# Substitutions in a minibinder against a HicA family toxin

The target is a type II toxin-antitoxin system HicA family toxin from Cyanophyceae.

Target sequence: MAIELNSNQQKIYDAIWDEPITRKLKFSKVDGLLSSICENRISRKGSPNVAFAHHGESWGMHRPHPDKGLKTPYIQQIRLFLIDSGLKEEIEADD

Starting binder sequence: GIDFDKAELRRILREHVRTGDPAELDRKFRAFAKKNGVPDGDIDFYAKNLLNYAEASLPEAGSEEQGVDMLVDFVPLLDDVAEAINQ

In silico complex, binder last:
Amino acid sequence: MAIELNSNQQKIYDAIWDEPITRKLKFSKVDGLLSSICENRISRKGSPNVAFAHHGESWGMHRPHPDKGLKTPYIQQIRLFLIDSGLKEEIEADD
Amino acid sequence: GIDFDKAELRRILREHVRTGDPAELDRKFRAFAKKNGVPDGDIDFYAKNLLNYAEASLPEAGSEEQGVDMLVDFVPLLDDVAEAINQ
Repeated sequence: MAIELNSNQQKIYDAIWDEPITRKLKFSKVDGLLSSICENRISRKGSPNVAFAHHGESWGMHRPHPDKGLKTPYIQQIRLFLIDSGLKEEIEADD
Repeated sequence: GIDFDKAELRRILREHVRTGDPAELDRKFRAFAKKNGVPDGDIDFYAKNLLNYAEASLPEAGSEEQGVDMLVDFVPLLDDVAEAINQ
């Protein structure tokens, strides 16, 4: 099943795959993208922790306060999540 | 949901925050999870996610206690994730 991203989502998605890995991509941007395309967004009231789940795969982190550029290990983990969940294939699917 | 012995979990996590030894965290957490009734098939899920979270988040901690709190607070979220996947 293909997923179509709007222009803003596409910019965020493309930034995840920048080489060298960007330090400018903020958590709030990734949160917005993943909230829109993942089956679940999971958080607990009063906790800064958030997780996303899709097709039996998950990824989570501690929400930064204030909103900050994601560290390289987070981006590497997000890339693996996108691959393992099938989201990368669904987003990049063509006719 | 799984009811973890929070005092023991906190001790295991504090040791990791102090030493930074991921192999020991993996070994101790798996034993802890089994002791606390986590089915063998689910232990990999909890351990993998906890180790990944620790690696990425602990550099953000401003103190040992903040690091311990971050890890302790993450474990119940994994229970919620498992429930969401099964819906």

All structures and binding effects here are computed predictions, not experimental measurements.

## E60D and A84G

Predicted affinity with E60D and A84G is compromised. In the starting binder, loop residue Glu60 rests against target Lys71, and Ala84 in helix 4 meets target Asn40 and Ile42. The candidate cannot be placed reliably on the target. Glycine may loosen the helix, but the two effects are not separated. The starting design remains the running best.

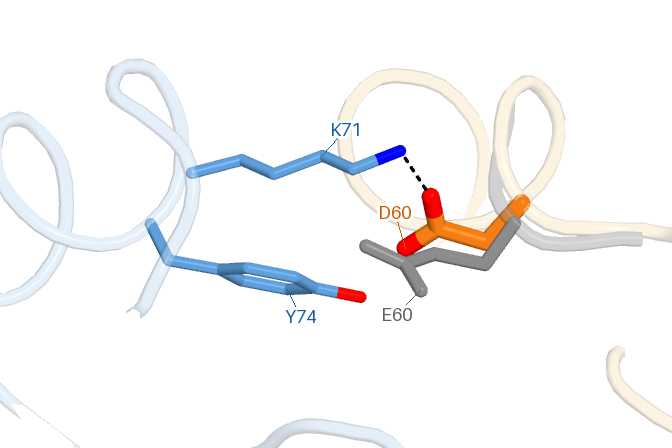
E60D near target Lys71 and Tyr74, with the old side chain gray, the new one orange and target residues blue. The close-ups each come from a single predicted structure, whose polar contacts are dashed; the description keeps to bonds found in a majority of the models.

## A56F and D73Q

Relative to the running best, A56F with D73Q makes a poorer predicted binder. Binder Ala56, in helix 3, lies against target Tyr74 and shares a backbone hydrogen bond with it, while Asp73 in helix 4 only grazes target Asn49. No dependable complex emerges, perhaps because a phenyl ring crowds the alanine's site. Neither substitution is kept.

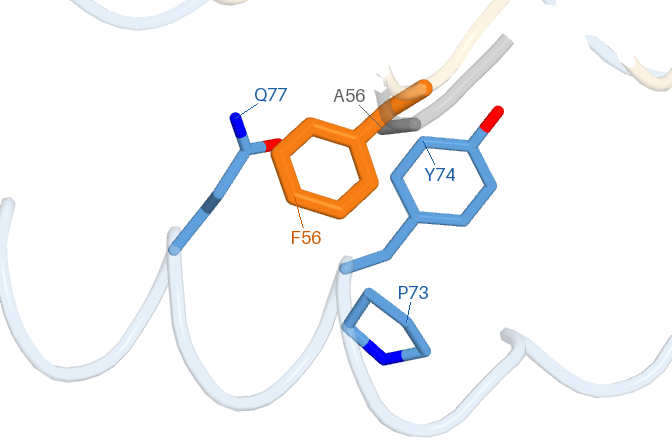
A56F with target Pro73, Tyr74 and Gln77.

## N52Q and D73L

With N52Q and D73L, binding is expected to decrease. Binder Asn52, in helix 3, has a backbone-mediated hydrogen bond with target Gln77. Glutamine lengthens that side chain, and leucine removes the charge at binder position 73. The binding mode becomes uncertain, with neither change singled out, and both are dropped.

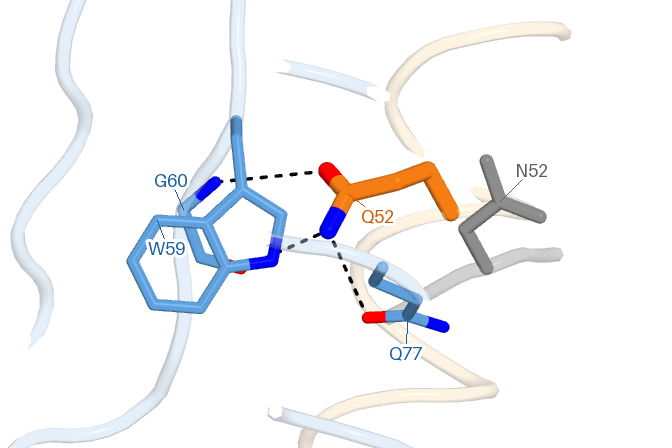
N52Q with target Trp59, Gly60 and Gln77.

## L77Y and A84L

The computed outcome of L77Y with A84L is negative for binding. Binder Leu77, in helix 4, nestles among target Ile42, Ser43, Asn49, Val50 and Ala51. Both substitutions add bulk near target Ile42, which may explain why the candidate finds no convincing fit. The running best stands.

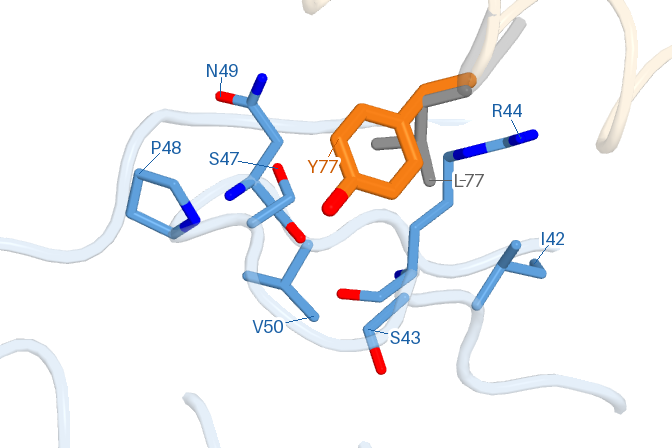
L77Y overlaid on the earlier design's pose, with target Ile42, Arg44, Asn49 and neighbors.

## N52S

The predicted binding outcome for N52S is a loss. Serine is polar but shorter than asparagine, and its placement against target Gln77 cannot be established. Since this substitution comes alone, it suggests that the reach and shape of binder Asn52 matter. Asparagine stays.

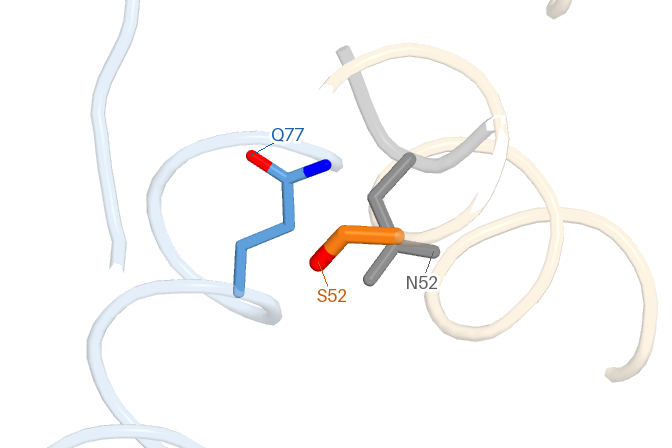
N52S with target Gln77.

## V81Y

Against the running best, V81Y lowers predicted affinity. Binder Val81, in helix 4, makes a compact hydrophobic contact with target Ile42. With tyrosine the complex is poorly defined, probably because the ring is too large for this spot. Valine is retained.

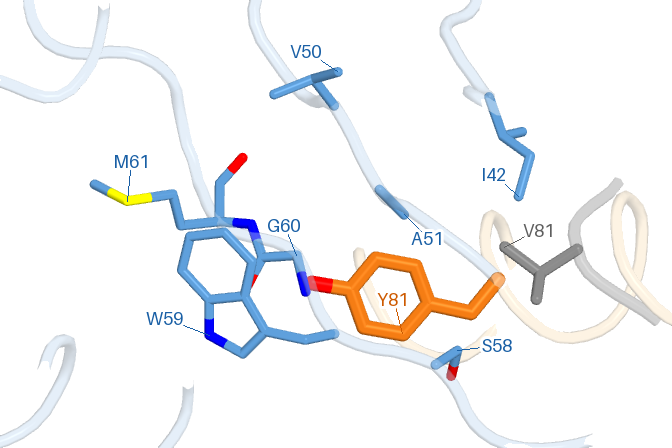
V81Y with target Ile42, Ala51, Trp59 and neighbors.

## I85Y

Predicted affinity with I85Y is improved. Binder Ile85, near the end of helix 4, lies against target Ala53 and Gly56. Tyrosine preserves those contacts and adds hydrogen bonds to the backbone of target His54, Gly56 and Glu57. Its hydroxyl appears to use a turn that isoleucine can only cover, outweighing the lost contact between binder Ala84 and target Asn40. I85Y joins the running best.

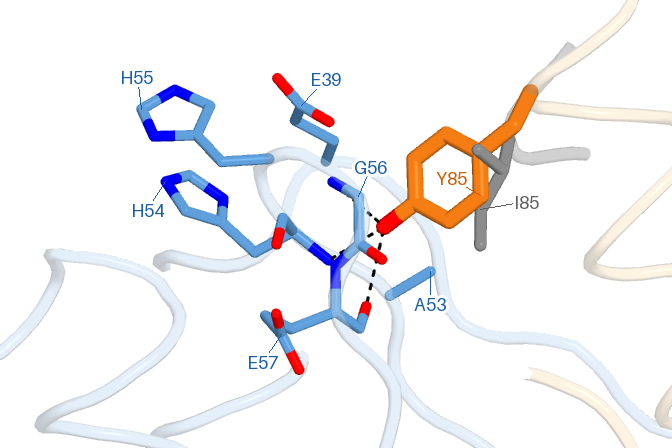
I85Y with target Ala53, His54, Gly56 and Glu57.

## V68I

Relative to the running best, V68I makes a far better predicted binder. Neither valine nor isoleucine at this helix 4 position steadily touches the target. Elsewhere, binder Glu60 gains a hydrogen bond to target Tyr74 as binder Ser57 loses one, and binder Tyr53 leaves target His62. These shifts hardly explain so large a gain; the extra carbon may improve the binder's internal packing. V68I is carried forward.

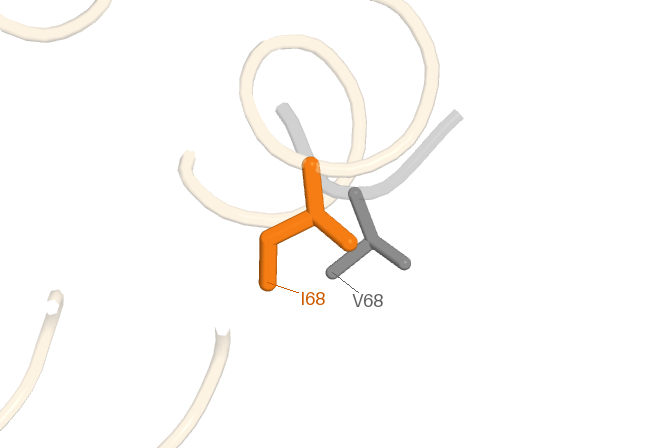
V68I, with no target residue close enough to be drawn.

## N49H

With N49H, binding is expected to decrease sharply. Binder Asn49, in helix 3, now only brushes target Ser58 and Trp59. Histidine presses against Ser58 and hydrogen-bonds to its side chain and backbone, while binder Phe45 loses contact with that serine. Binder Ser57 and Pro76 also pick up target Tyr74 and Arg44, respectively. The added contacts leave the loss unexplained, although displacing Phe45 may contribute. N49H is rejected.

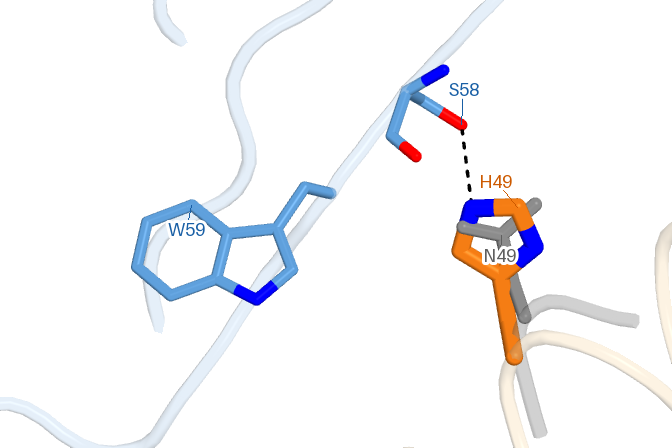
N49H with target Ser58 and Trp59.

## E60N and F74V

The computed outcome of E60N with F74V is strongly negative for binding. Binder Glu60 by now forms a salt bridge with target Lys68, contacts target Lys71 and hydrogen-bonds to target Tyr74. Binder Phe74, in helix 4, covers target Asn49 and Gly60. Losing either the charge or the ring could account for the unresolved complex. Both substitutions are discarded.

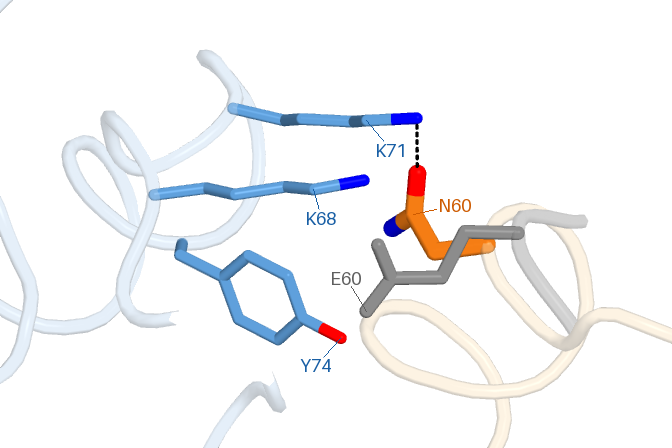
E60N with target Lys68, Lys71 and Tyr74.

## N49S and L77Q

The predicted binding outcome for N49S with L77Q is a large loss, and the binder's position is unclear. Serine shortens a binder residue that has little target contact. Glutamine puts a polar amide where binder Leu77 meets target Ile42, Val50 and Ala51, which seems the likelier cost, though it is not tested alone. Neither is kept.

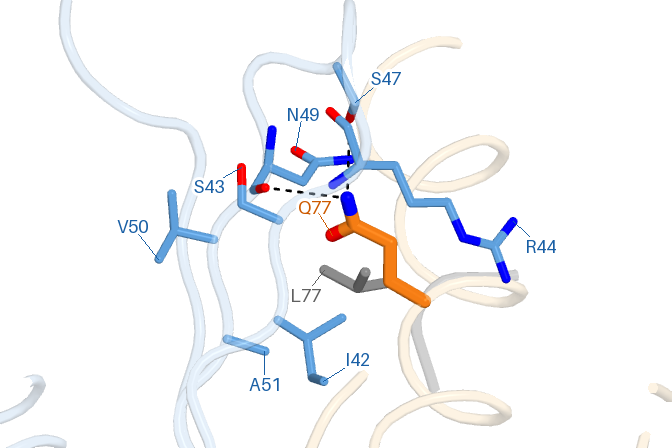
L77Q with target Ile42, Val50, Ala51 and neighbors.

## F45Y and D73S

Against the running best, F45Y with D73S greatly lowers predicted affinity. Binder Phe45, in helix 3, leans on target Ser58, and binder Asp73 now hydrogen-bonds to target Ser47 and Asn49. The candidate yields no trustworthy arrangement. Serine may be too short to replace those bonds, or the added hydroxyl at position 45 may fit badly. The running best is unchanged.

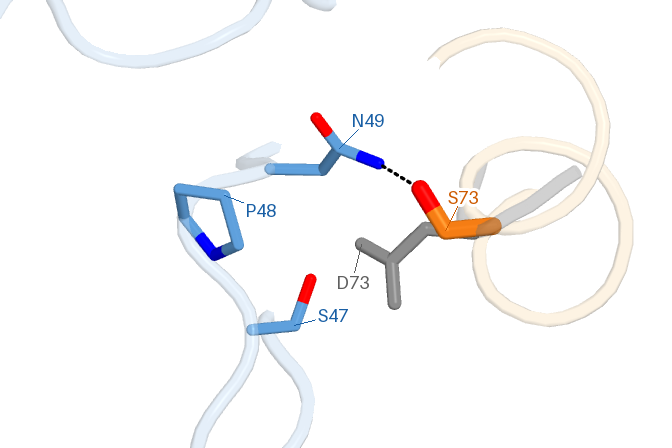
D73S with target Ser47, Pro48 and Asn49.

## D42E and E60D

Predicted affinity with D42E and E60D is improved. Binder position 42, in helix 3, has no lasting target contact with either residue. Binder Asp60 keeps the glutamate's interactions with target Lys68 and Tyr74 and adds a salt bridge to target Lys71. The shorter acid plausibly sits better between the lysines, but D42E may also contribute. The earlier loss with E60D came alongside A84G and in a different background. Both substitutions enter the running best.

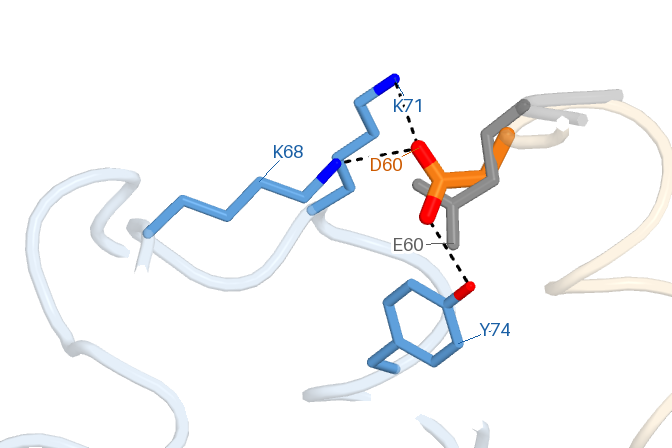
E60D with target Lys68, Lys71 and Tyr74.

## D60K and L77N

Relative to the running best, D60K with L77N makes a far poorer predicted binder, with no settled binding mode. Lysine at binder position 60 brings positive charge toward target Lys68 and Lys71. Asparagine makes binder position 77 polar opposite target Ile42 and Val50. Either could be damaging, and both are dropped.

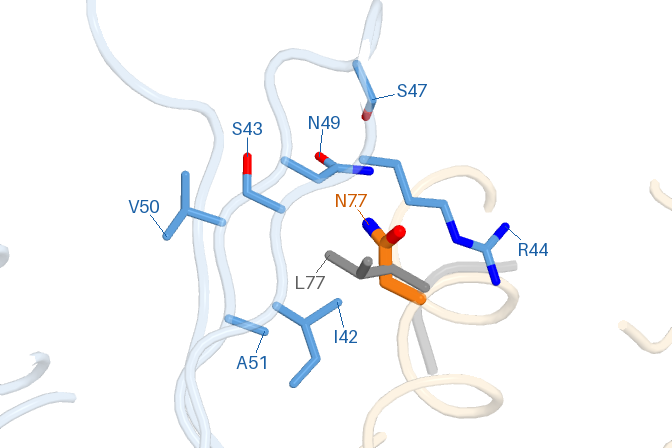
L77N with target Ile42, Val50, Ala51 and neighbors.

## A56V

With A56V, binding is expected to stay about level. Binder Ala56 touches target Tyr74, and valine also reaches target Pro73 and Gln77. Binder Leu77 trades target Ala51 for Arg44, and binder Asp80 gains target Ile42. However, binder Asp60 loses its salt bridge to target Lys68, and binder Tyr53 leaves target Gly60. The gains and losses seem to cancel, so alanine stays.

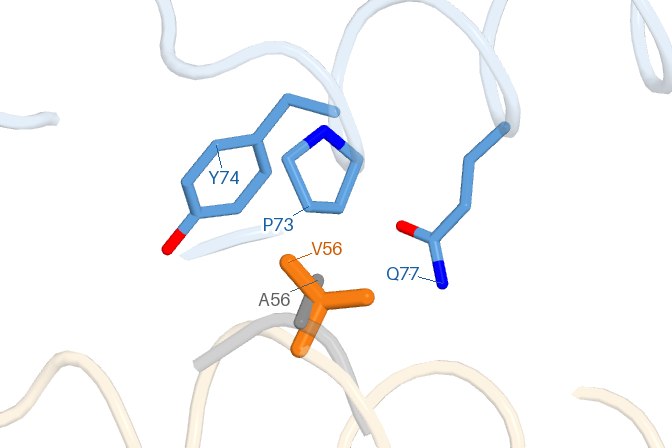
A56V with target Pro73, Tyr74 and Gln77.

## S57T and D73N

The computed outcome of S57T with D73N is strongly negative for binding. Serine and threonine at binder position 57, in helix 3, both just skim target Tyr74. Binder Asn73 gives up the aspartate's hydrogen bonds to target Ser47 and Asn49, and binder Met70 loses its backbone hydrogen bond with that same asparagine. A new contact between binder Asp80 and target Arg44 does not compensate. The pattern points to a need for the carboxylate, although D73N is not isolated. Neither is adopted.

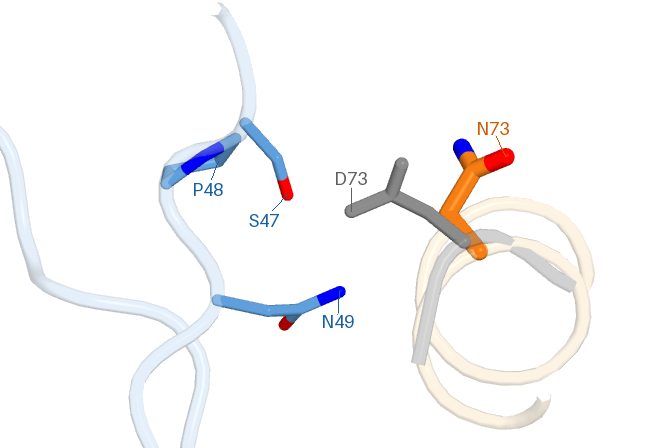
D73N with target Ser47, Pro48 and Asn49.

## N49V and L77I

The predicted binding outcome for N49V with L77I is a large loss. Binder Val49 makes only a glancing contact with target Ser58. Binder Ile77 holds target Ile42 and Asn49 and gains Arg44, but loses Ser43, Val50 and Ala51. The salt bridge from binder Asp60 to target Lys68 also disappears. Leucine's shape may matter as well as its hydrophobicity, though N49V could share the cost. Both are rejected.

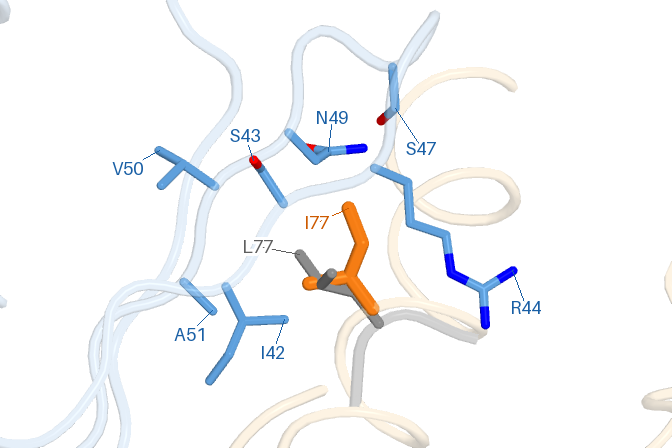
L77I with target Ile42, Arg44, Asn49, Val50 and Ala51.

## A61M and F74Y

Against the running best, A61M with F74Y raises predicted affinity. In the binder's loop, Met61 reaches target His62, whereas alanine has no steady contact. Binder Tyr74 keeps the ring against target Asn49 and Gly60 and adds a hydrogen bond to the Gly60 backbone. Binder Met70 shifts from target His62 to Pro48, binder Ala56 gains target Pro73, and binder Tyr53 leaves target Gly60. Either substitution could supply the benefit, and both are carried forward.

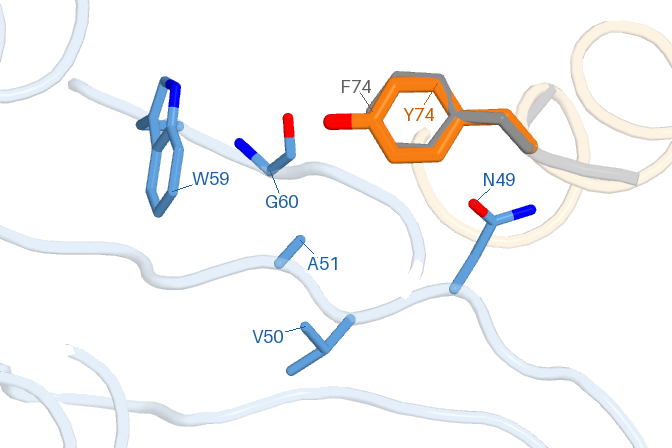
F74Y with target Asn49, Trp59 and Gly60.

## L77P

Predicted affinity with L77P is severely compromised, and no reliable complex is obtained. Proline removes the leucine side chain that spans target Ile42, Ser43, Asn49, Val50 and Ala51. It also lacks a backbone NH and probably distorts binder helix 4. Leucine stays.

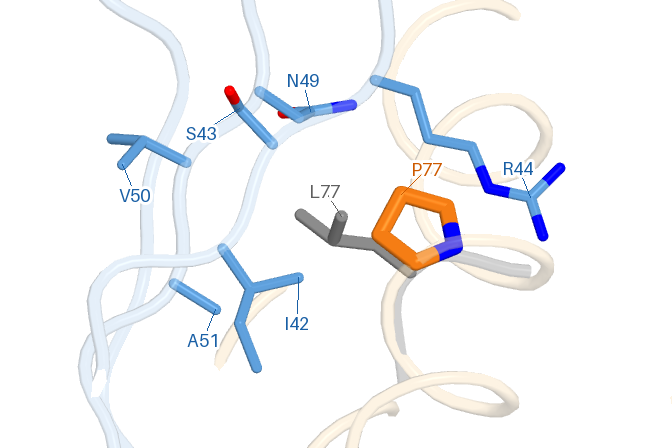
L77P overlaid on the earlier design's pose, with target Ile42, Asn49, Val50 and neighbors.

## The resulting design and what the target favors

The overall best design carries D42E, E60D, A61M, V68I, F74Y and I85Y. It is predicted to bind far better than the start, with a confidently modelled interface.

Final binder sequence: GIDFDKAELRRILREHVRTGDPAELDRKFRAFAKKNGVPDGEIDFYAKNLLNYAEASLPDMGSEEQGIDMLVDYVPLLDDVAEAYNQ

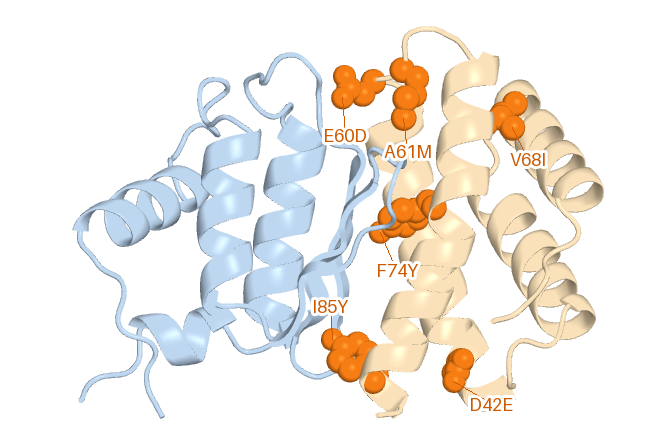
The final complex, with the target pale blue, the binder pale orange and side chains that differ from the start as orange spheres.

The predictions favor aliphatic residues on binder helix 4 facing the strands around target Ile42: leucine at 77 and a compact valine at 81. Tyrosines at binder 74 and 85 add hydrogen bonds to the target backbone at Gly60 and around Gly56. Acids suit binder position 60, opposite target Lys68 and Lys71, and position 73, opposite target Ser47 and Asn49. Untested salt bridges link binder Asp80 to target Arg44 and binder Lys48 to target Glu57 and Asp84.

In binder helix 3, the predictions favor keeping Asn49, Asn52 and a small residue at 56, with Phe45 and Tyr53 resting on the target. Nearby, binder Met61 reaches target His62, and Ile68 helps without any steady target contact.

The predictions disfavor proline at binder 77, tyrosine at 81, histidine at 49 and serine at 52. On evidence from paired substitutions only, they also argue against other replacements of Leu77, removing the charge at 60 or 73, a ring at 56 and a small residue at 74.